Our target was a Roadblock/LAMTOR2 domain-containing protein from Archaea, with this sequence: MTSWVHPSIVKAAIVGEVAAIEGVSWCAISSIEGFIHEVEGAPAMFLEGIGSLVPSILNTASILLSNIELGKPRIVTLNGVDGILVVATINDSYSIVCKTKKGANLGMVRKQIKIACENLLPLL

The starting binder was a nanobody, numbered here sequentially along its chain: EVQLVESGGGLVQPGRSLTLSCAASGFTVSTYQMGWYRQAPGKQRELVAAILSTFIYYADSVKGRFTISRDNAKNSIYLQMNSLRPEDTALYYCAALDVHTGIEYWGQGTQVTVSS

Backbone model:
Amino acid sequence: MTSWVHPSIVKAAIVGEVAAIEGVSWCAISSIEGFIHEVEGAPAMFLEGIGSLVPSILNTASILLSNIELGKPRIVTLNGVDGILVVATINDSYSIVCKTKKGANLGMVRKQIKIACENLLPLL
Amino acid sequence: EVQLVESGGGLVQPGRSLTLSCAASGFTVSTYQMGWYRQAPGKQRELVAAILSTFIYYADSVKGRFTISRDNAKNSIYLQMNSLRPEDTALYYCAALDVHTGIEYWGQGTQVTVSS
């Protein structure tokens, strides 16, 4: 039996690089089925109530973009009064979801999320 | 058909360097976990270095001396071995793991002998 590195360790490290950015509260992988995986920066139990809401946001965005001929959603940014939520699609089944505090460098966060999506794609 | 072909082994003096190469066919090295394993006589096979996506692992015994790399254009991985020691003497294998299916592929191995 070989001692291969488990893919979950690699996924956690990639998500952790996003979560390590100053101003990021947490980062996770979300599935179309509503499961939240590889949570970094917060306890996974804290996110249990939002699992199905991420697919609902993406589905609504998909309908809207399709109706105005803009294709499939790539990234959705929700600006709240106390912070920002960024949802970025990795493939048809998985997305990164990331919460930031007010004042985070959104450009840096989005750049690292793009890199993370590229690095996660062969793992998912 | 998946194939892994190692090369670059040989007899070297302690303190010298050697580069192992592994040419892969039948799959794309960037989509699999690629690794270098070694097995000394009478010992169990051990993971020396692995690469998956951008993540790189090294065994403690080789950290700072060995470097794994991947060349996607040549569909190959490499192991740069510096500051070689007699304890590094082993048959070195290139290996690939399909992370989705769990199926493993192994090369035939290339011998590295570090004689003191």

All the structures and effects I describe came from prediction rather than measurement, and real binding may differ.

The first mutant changed the binder's Glu104 to Ser, in CDR3, and it was predicted to be a worse binder than the starting design. Glu104 had made a hydrogen bond to the target's Trp4, and with serine there was no reliable picture of the complex. Presumably the shorter side chain could not reach the tryptophan. Glutamate stayed.

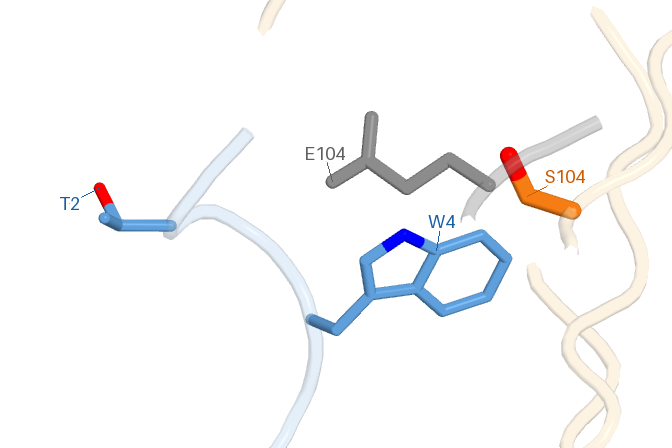
Glu104 to Ser beside the target's Thr2 and Trp4, with the old side chain in gray, the new one in orange and the target's residues in blue. Throughout, dashed lines are the polar contacts of just the one model drawn; the discussion ignores those that don't recur across predictions.

Changing Val99 to Lys, also in CDR3, weakened the predicted affinity. Valine had rested against the target's Pro7, whereas the lysine mutant could not be placed with confidence. A long, charged side chain was probably a poor partner for the nonpolar proline ring, and valine was kept.

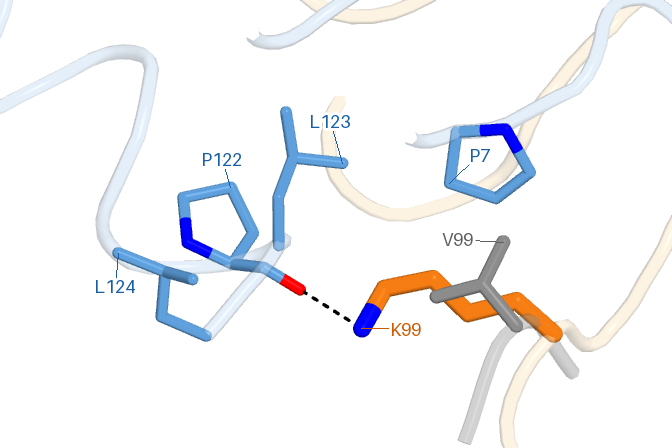
Val99 to Lys, with the target's Pro7, Pro122, Leu123 and Leu124.

In the same loop, Leu97 to Ser left the binder's modelled hold on the target tighter than in the starting design. Leucine had packed against the target's Trp4, and so did serine, so the contacts alone did not explain the gain. Perhaps the smaller side chain let the large indole ring settle more comfortably. This mutant became the best design so far.

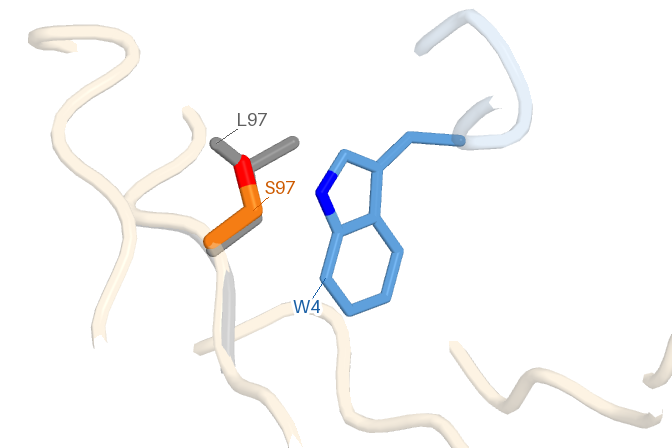
Leu97 to Ser, next to the target's Trp4.

When that design acquired Ser53 to Leu, in CDR2, the complex was expected to be far less stable. Ser53 had formed a hydrogen bond with the backbone of the target's Asn119, and no convincing arrangement emerged with leucine. The mutation removed a hydroxyl and added bulk close to the target's main chain, and either could have done the damage. It was dropped.

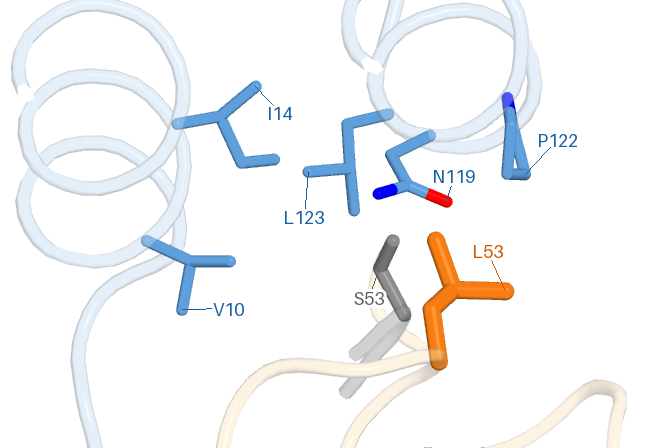
Ser53 to Leu among the target's Val10, Ile14, Asn119, Pro122 and Leu123.

Back in CDR3, the Ser97 to Thr mutant was computed to be a much worse binder than the best design so far. Serine had sat against the target's Trp4; with threonine, the binder's position became uncertain. The hydroxyl was still there and only a methyl group had been added, which suggested that branching right next to the backbone fitted badly here. Ser97 remained.

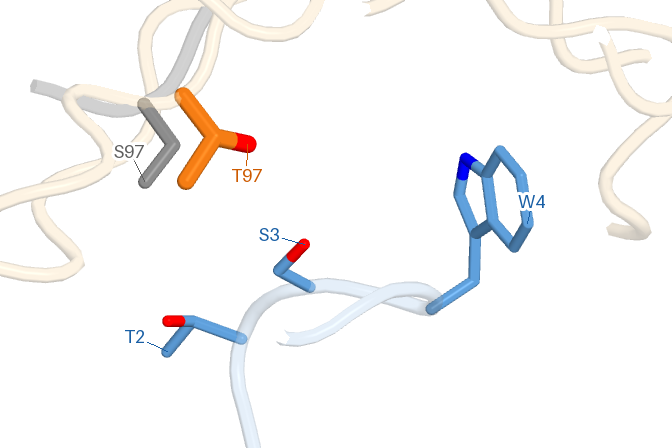
Ser97 to Thr, with the target's Thr2, Ser3 and Trp4.

Mutating Ala95 to Leu, at the base of CDR3, sharply weakened the predicted affinity. Alanine had also touched the target's Trp4, and the leucine mutant gave no trustworthy complex. My reading was that the tryptophan left room for a methyl group and little more. Alanine was retained.

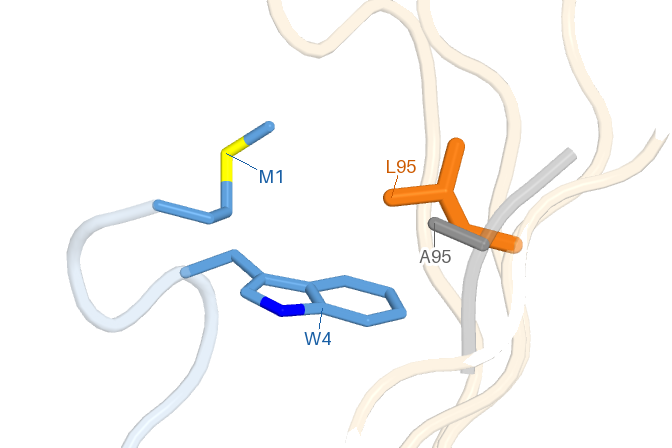
Ala95 to Leu, near the target's Met1 and Trp4.

Thr54 to Ser, in CDR2, tightened the predicted grip on the target relative to the best design so far. Threonine had simply leaned on the target's Asn119, while serine kept that contact and added a hydrogen bond to the same residue. Losing the methyl group may have freed the hydroxyl to turn toward its partner. Ser54 was carried forward alongside Ser97.

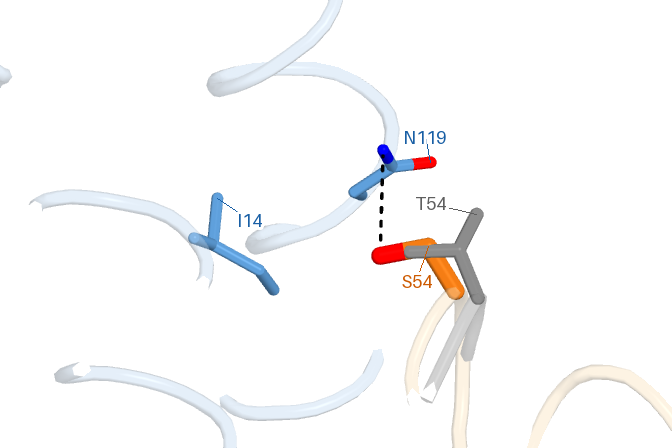
Thr54 to Ser, with the target's Ile14 and Asn119.

With Ser53 to Phe, one position earlier in CDR2, the complex was predicted to be much less stable than that of the new best design. The binder gave up the serine that had bonded to the backbone of the target's Asn119, and it no longer had a well-defined placement. Like leucine, phenylalanine offered bulk and no hydrogen-bonding group, a plausible common cause. Serine stayed.

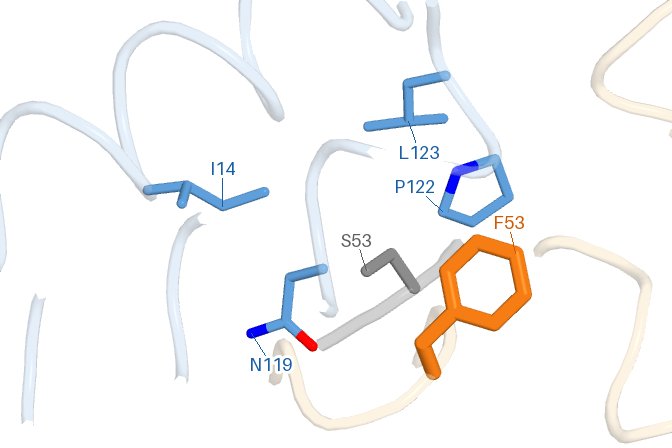
Ser53 to Phe, with the target's Ile14, Asn119, Pro122 and Leu123.

Over in CDR1, the Gln33 to Lys mutant was expected to bind far worse than the best design so far. Glutamine had lain against the target's Trp4 and Val5 and made a hydrogen bond to the Val5 backbone. The lysine complex was too uncertain to interpret, but a charged amine probably could not stand in for a neutral amide beside those hydrophobic residues. The mutation was set aside.

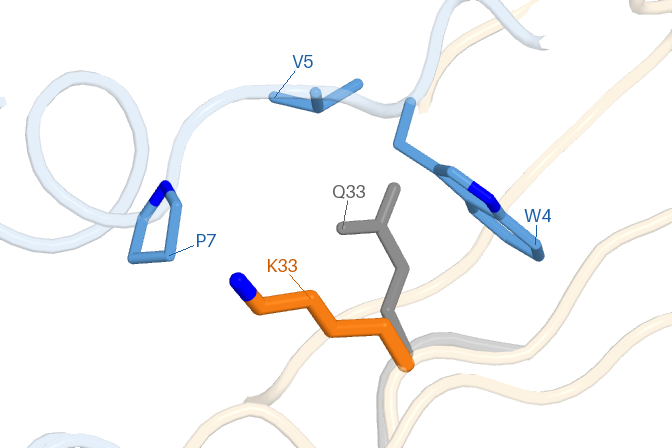
Gln33 to Lys, with the mutant laid onto the earlier design's pose beside the target's Trp4, Val5 and Pro7.

Another CDR1 mutation, Ser30 to Leu, lowered the computed affinity. Serine had only grazed the target's Pro122, and leucine did no more than that, so the contacts offered no explanation. Possibly a greasy side chain at the rim had nothing to bury itself against. Ser30 was kept.

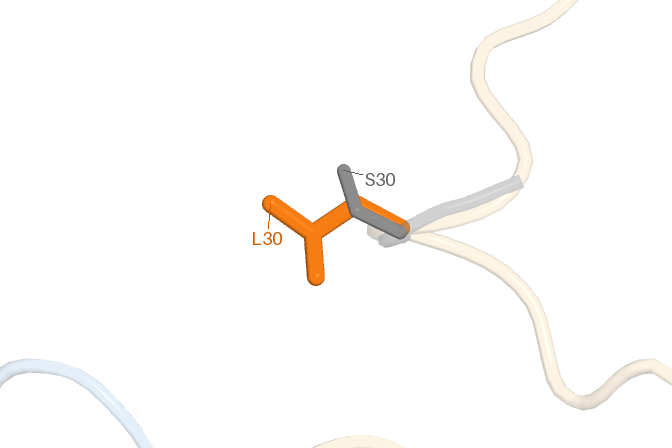
Ser30 to Leu, with no target residue close enough to be drawn.

Ser97 to Asp, in CDR3, left the modelled hold on the target about where it was in the best design so far. Aspartate met the target's Trp4 as serine had. The position apparently tolerated a negative charge on a short side chain, consistent with the idea that threonine's trouble had been its shape. With no clear gain, serine stayed.

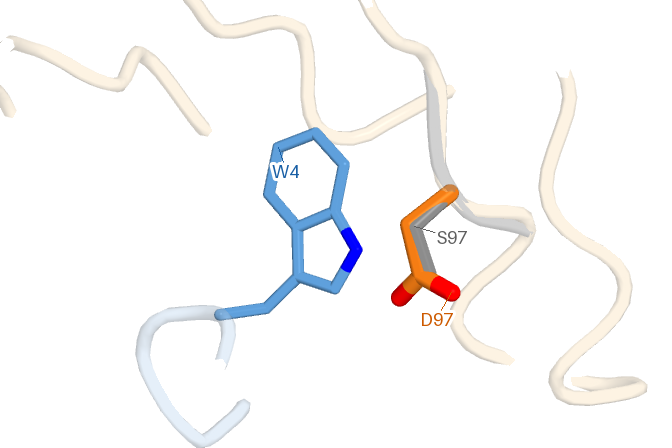
Ser97 to Asp, beside the target's Trp4.

Once the binder took on Glu104 to Leu, further along CDR3, the complex was expected to be far less stable. Leucine's side chain could not replace the hydrogen bond from glutamate to the target's Trp4, and no dependable binding mode was found. Together with the serine result, this suggested that the position needed both reach and a polar tip. Glutamate was retained.

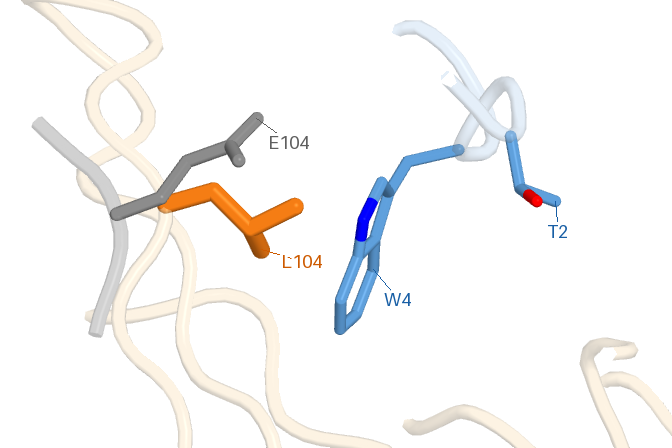
Glu104 to Leu, with the target's Thr2 and Trp4.

The Val99 to Tyr mutant, again in CDR3, was a far poorer predicted binder than the best design so far. Where valine had nestled against the target's Pro7, tyrosine left the docking in doubt. Both lysine and tyrosine were larger and more polar than valine, so the site seemed to suit something compact and nonpolar. Valine remained.

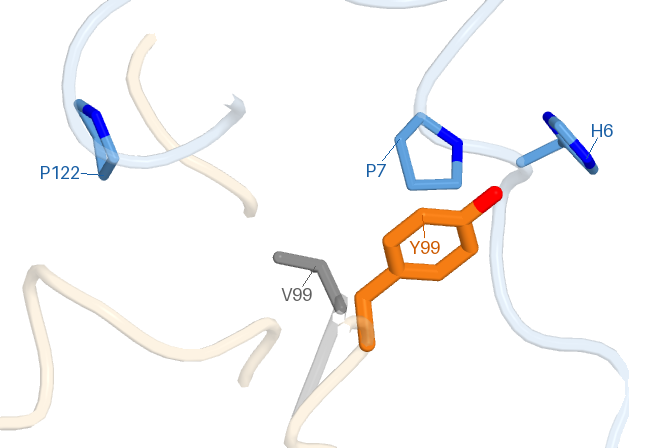
Val99 to Tyr, near the target's His6, Pro7 and Pro122.

Turning Ser54 to Leu, in CDR2, greatly reduced the expected affinity. Serine had both touched the target's Asn119 and hydrogen-bonded to it, while the leucine mutant could not be positioned reliably. Serine had done best here, then threonine, then leucine, an order that pointed to a small polar partner for the asparagine. Ser54 stayed.

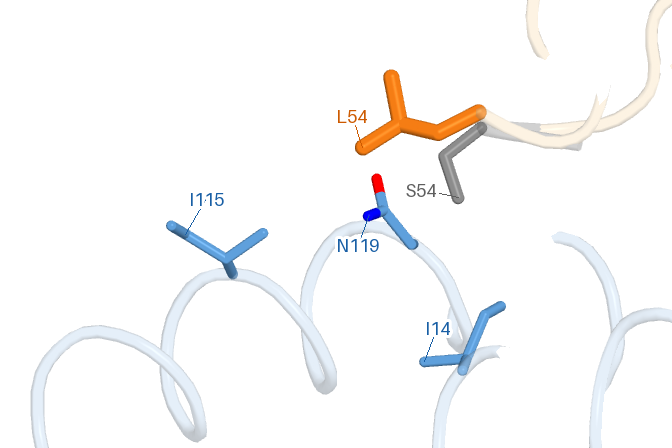
Ser54 to Leu, with the target's Ile14, Ile115 and Asn119.

Next door, Ser53 to His left the predicted hold on the target much looser than in the best design so far. Histidine could in principle have hydrogen-bonded to the backbone of the target's Asn119, as serine did, yet it yielded no credible complex. Since leucine, phenylalanine and now a polar ring had all fared badly, size looked like the shared problem. The mutation was not kept.

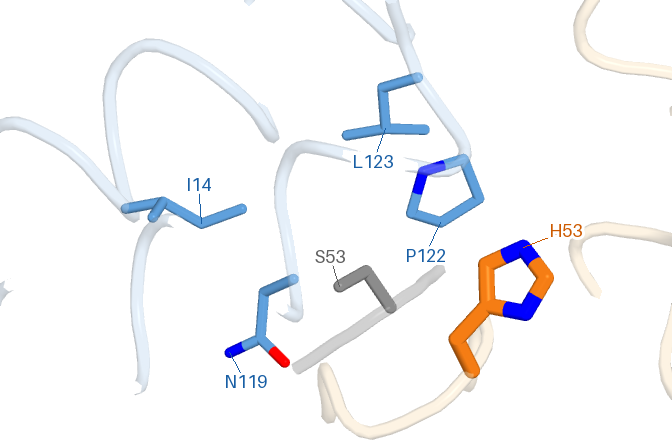
Ser53 to His among the target's Ile14, Asn119, Pro122 and Leu123.

With Phe55 to Tyr, also in CDR2, the complex was predicted to be more stable. In the best design so far, phenylalanine had covered the target's Val5, Val10 and Ala13. Tyrosine held on to these and also reached the target's Ile9, which phenylalanine had touched in the starting design. No hydrogen bond to the target appeared for the new hydroxyl, so fuller coverage of this hydrophobic patch was the likelier reason. Tyr55 joined Ser54 and Ser97.

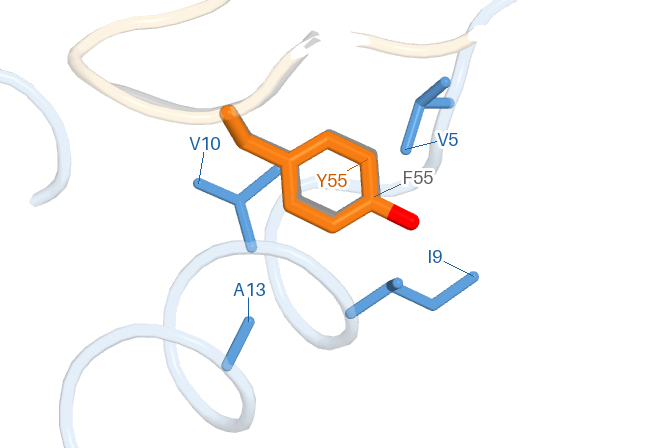
Phe55 to Tyr, with the target's Val5, Ile9, Val10 and Ala13.

The Ala95 to Met mutant, in CDR3, was computed to bind far worse than that updated design. Alanine had been tucked against the target's Trp4, and with methionine the placement of the binder was unresolved. Although more flexible than leucine, methionine apparently was also too large for the space. Alanine stayed.

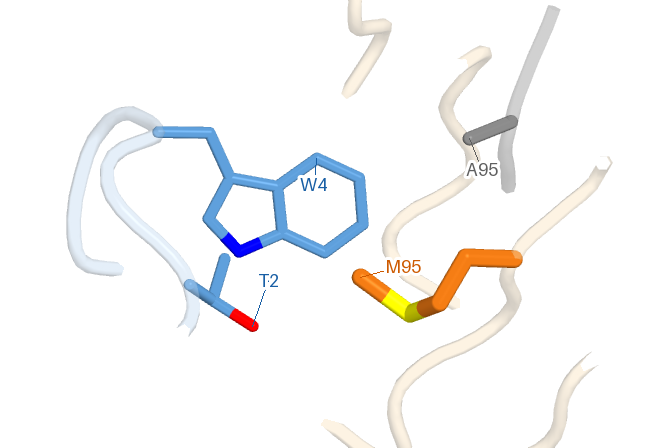
Ala95 to Met, near the target's Thr2 and Trp4.

The best design overall therefore carried Thr54 to Ser, Phe55 to Tyr and Leu97 to Ser. It ranked far above the start as a predicted binder, although its interface was modelled with only moderate confidence. This was its sequence: EVQLVESGGGLVQPGRSLTLSCAASGFTVSTYQMGWYRQAPGKQRELVAAILSSYIYYADSVKGRFTISRDNAKNSIYLQMNSLRPEDTALYYCAASDVHTGIEYWGQGTQVTVSS

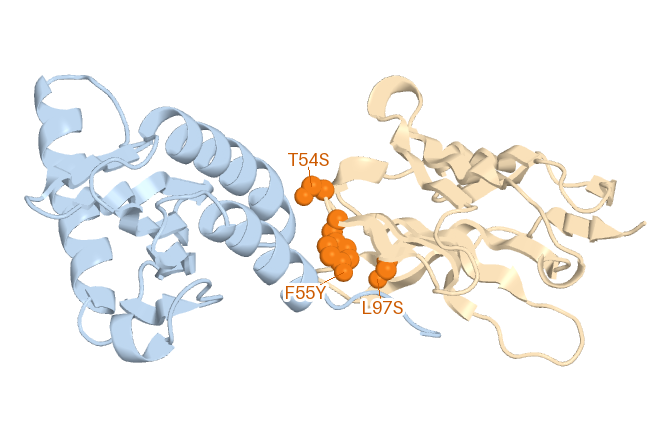
The whole final complex, with the target in pale blue, the binder in pale orange and the side chains that differ from the start as orange spheres.

So what did this target want from a binder? The predictions favored a close fit around its Trp4 and Val5, in the loop at its N terminus. On the binder, that meant a tiny Ala95, a short serine or aspartate at 97, and the longer, hydrogen-bonding Gln33 and Glu104. In the final design, the binder's framework Tyr37 also packed against the target's Trp4 and bonded to its backbone, while the binder's Tyr57 lay against the target's Met1 and Val5; neither tyrosine was varied.

Along the target's helices, the predictions favored tyrosine at binder position 55 over the patch around Ile9, Val10 and Ala13, a compact valine at 99 against Pro7, and serines at 53 and 54 for hydrogen bonds to Asn119. The binder's Leu52 touched the target's Val10 and Leu123, and its His100 bonded to the target's Pro122 backbone and rested on Leu124, though no alternatives to either were tested.

The main thing to avoid, by these predictions, was bulk at binder positions 53, 54, 95 and 99. They also disfavored threonine or leucine at 97, lysine at 33, leucine at 30, and serine or leucine at 104. They favored small side chains where the two proteins seemed to come closest, polar groups that could reach a partner, and an aromatic ring across the hydrophobic patch.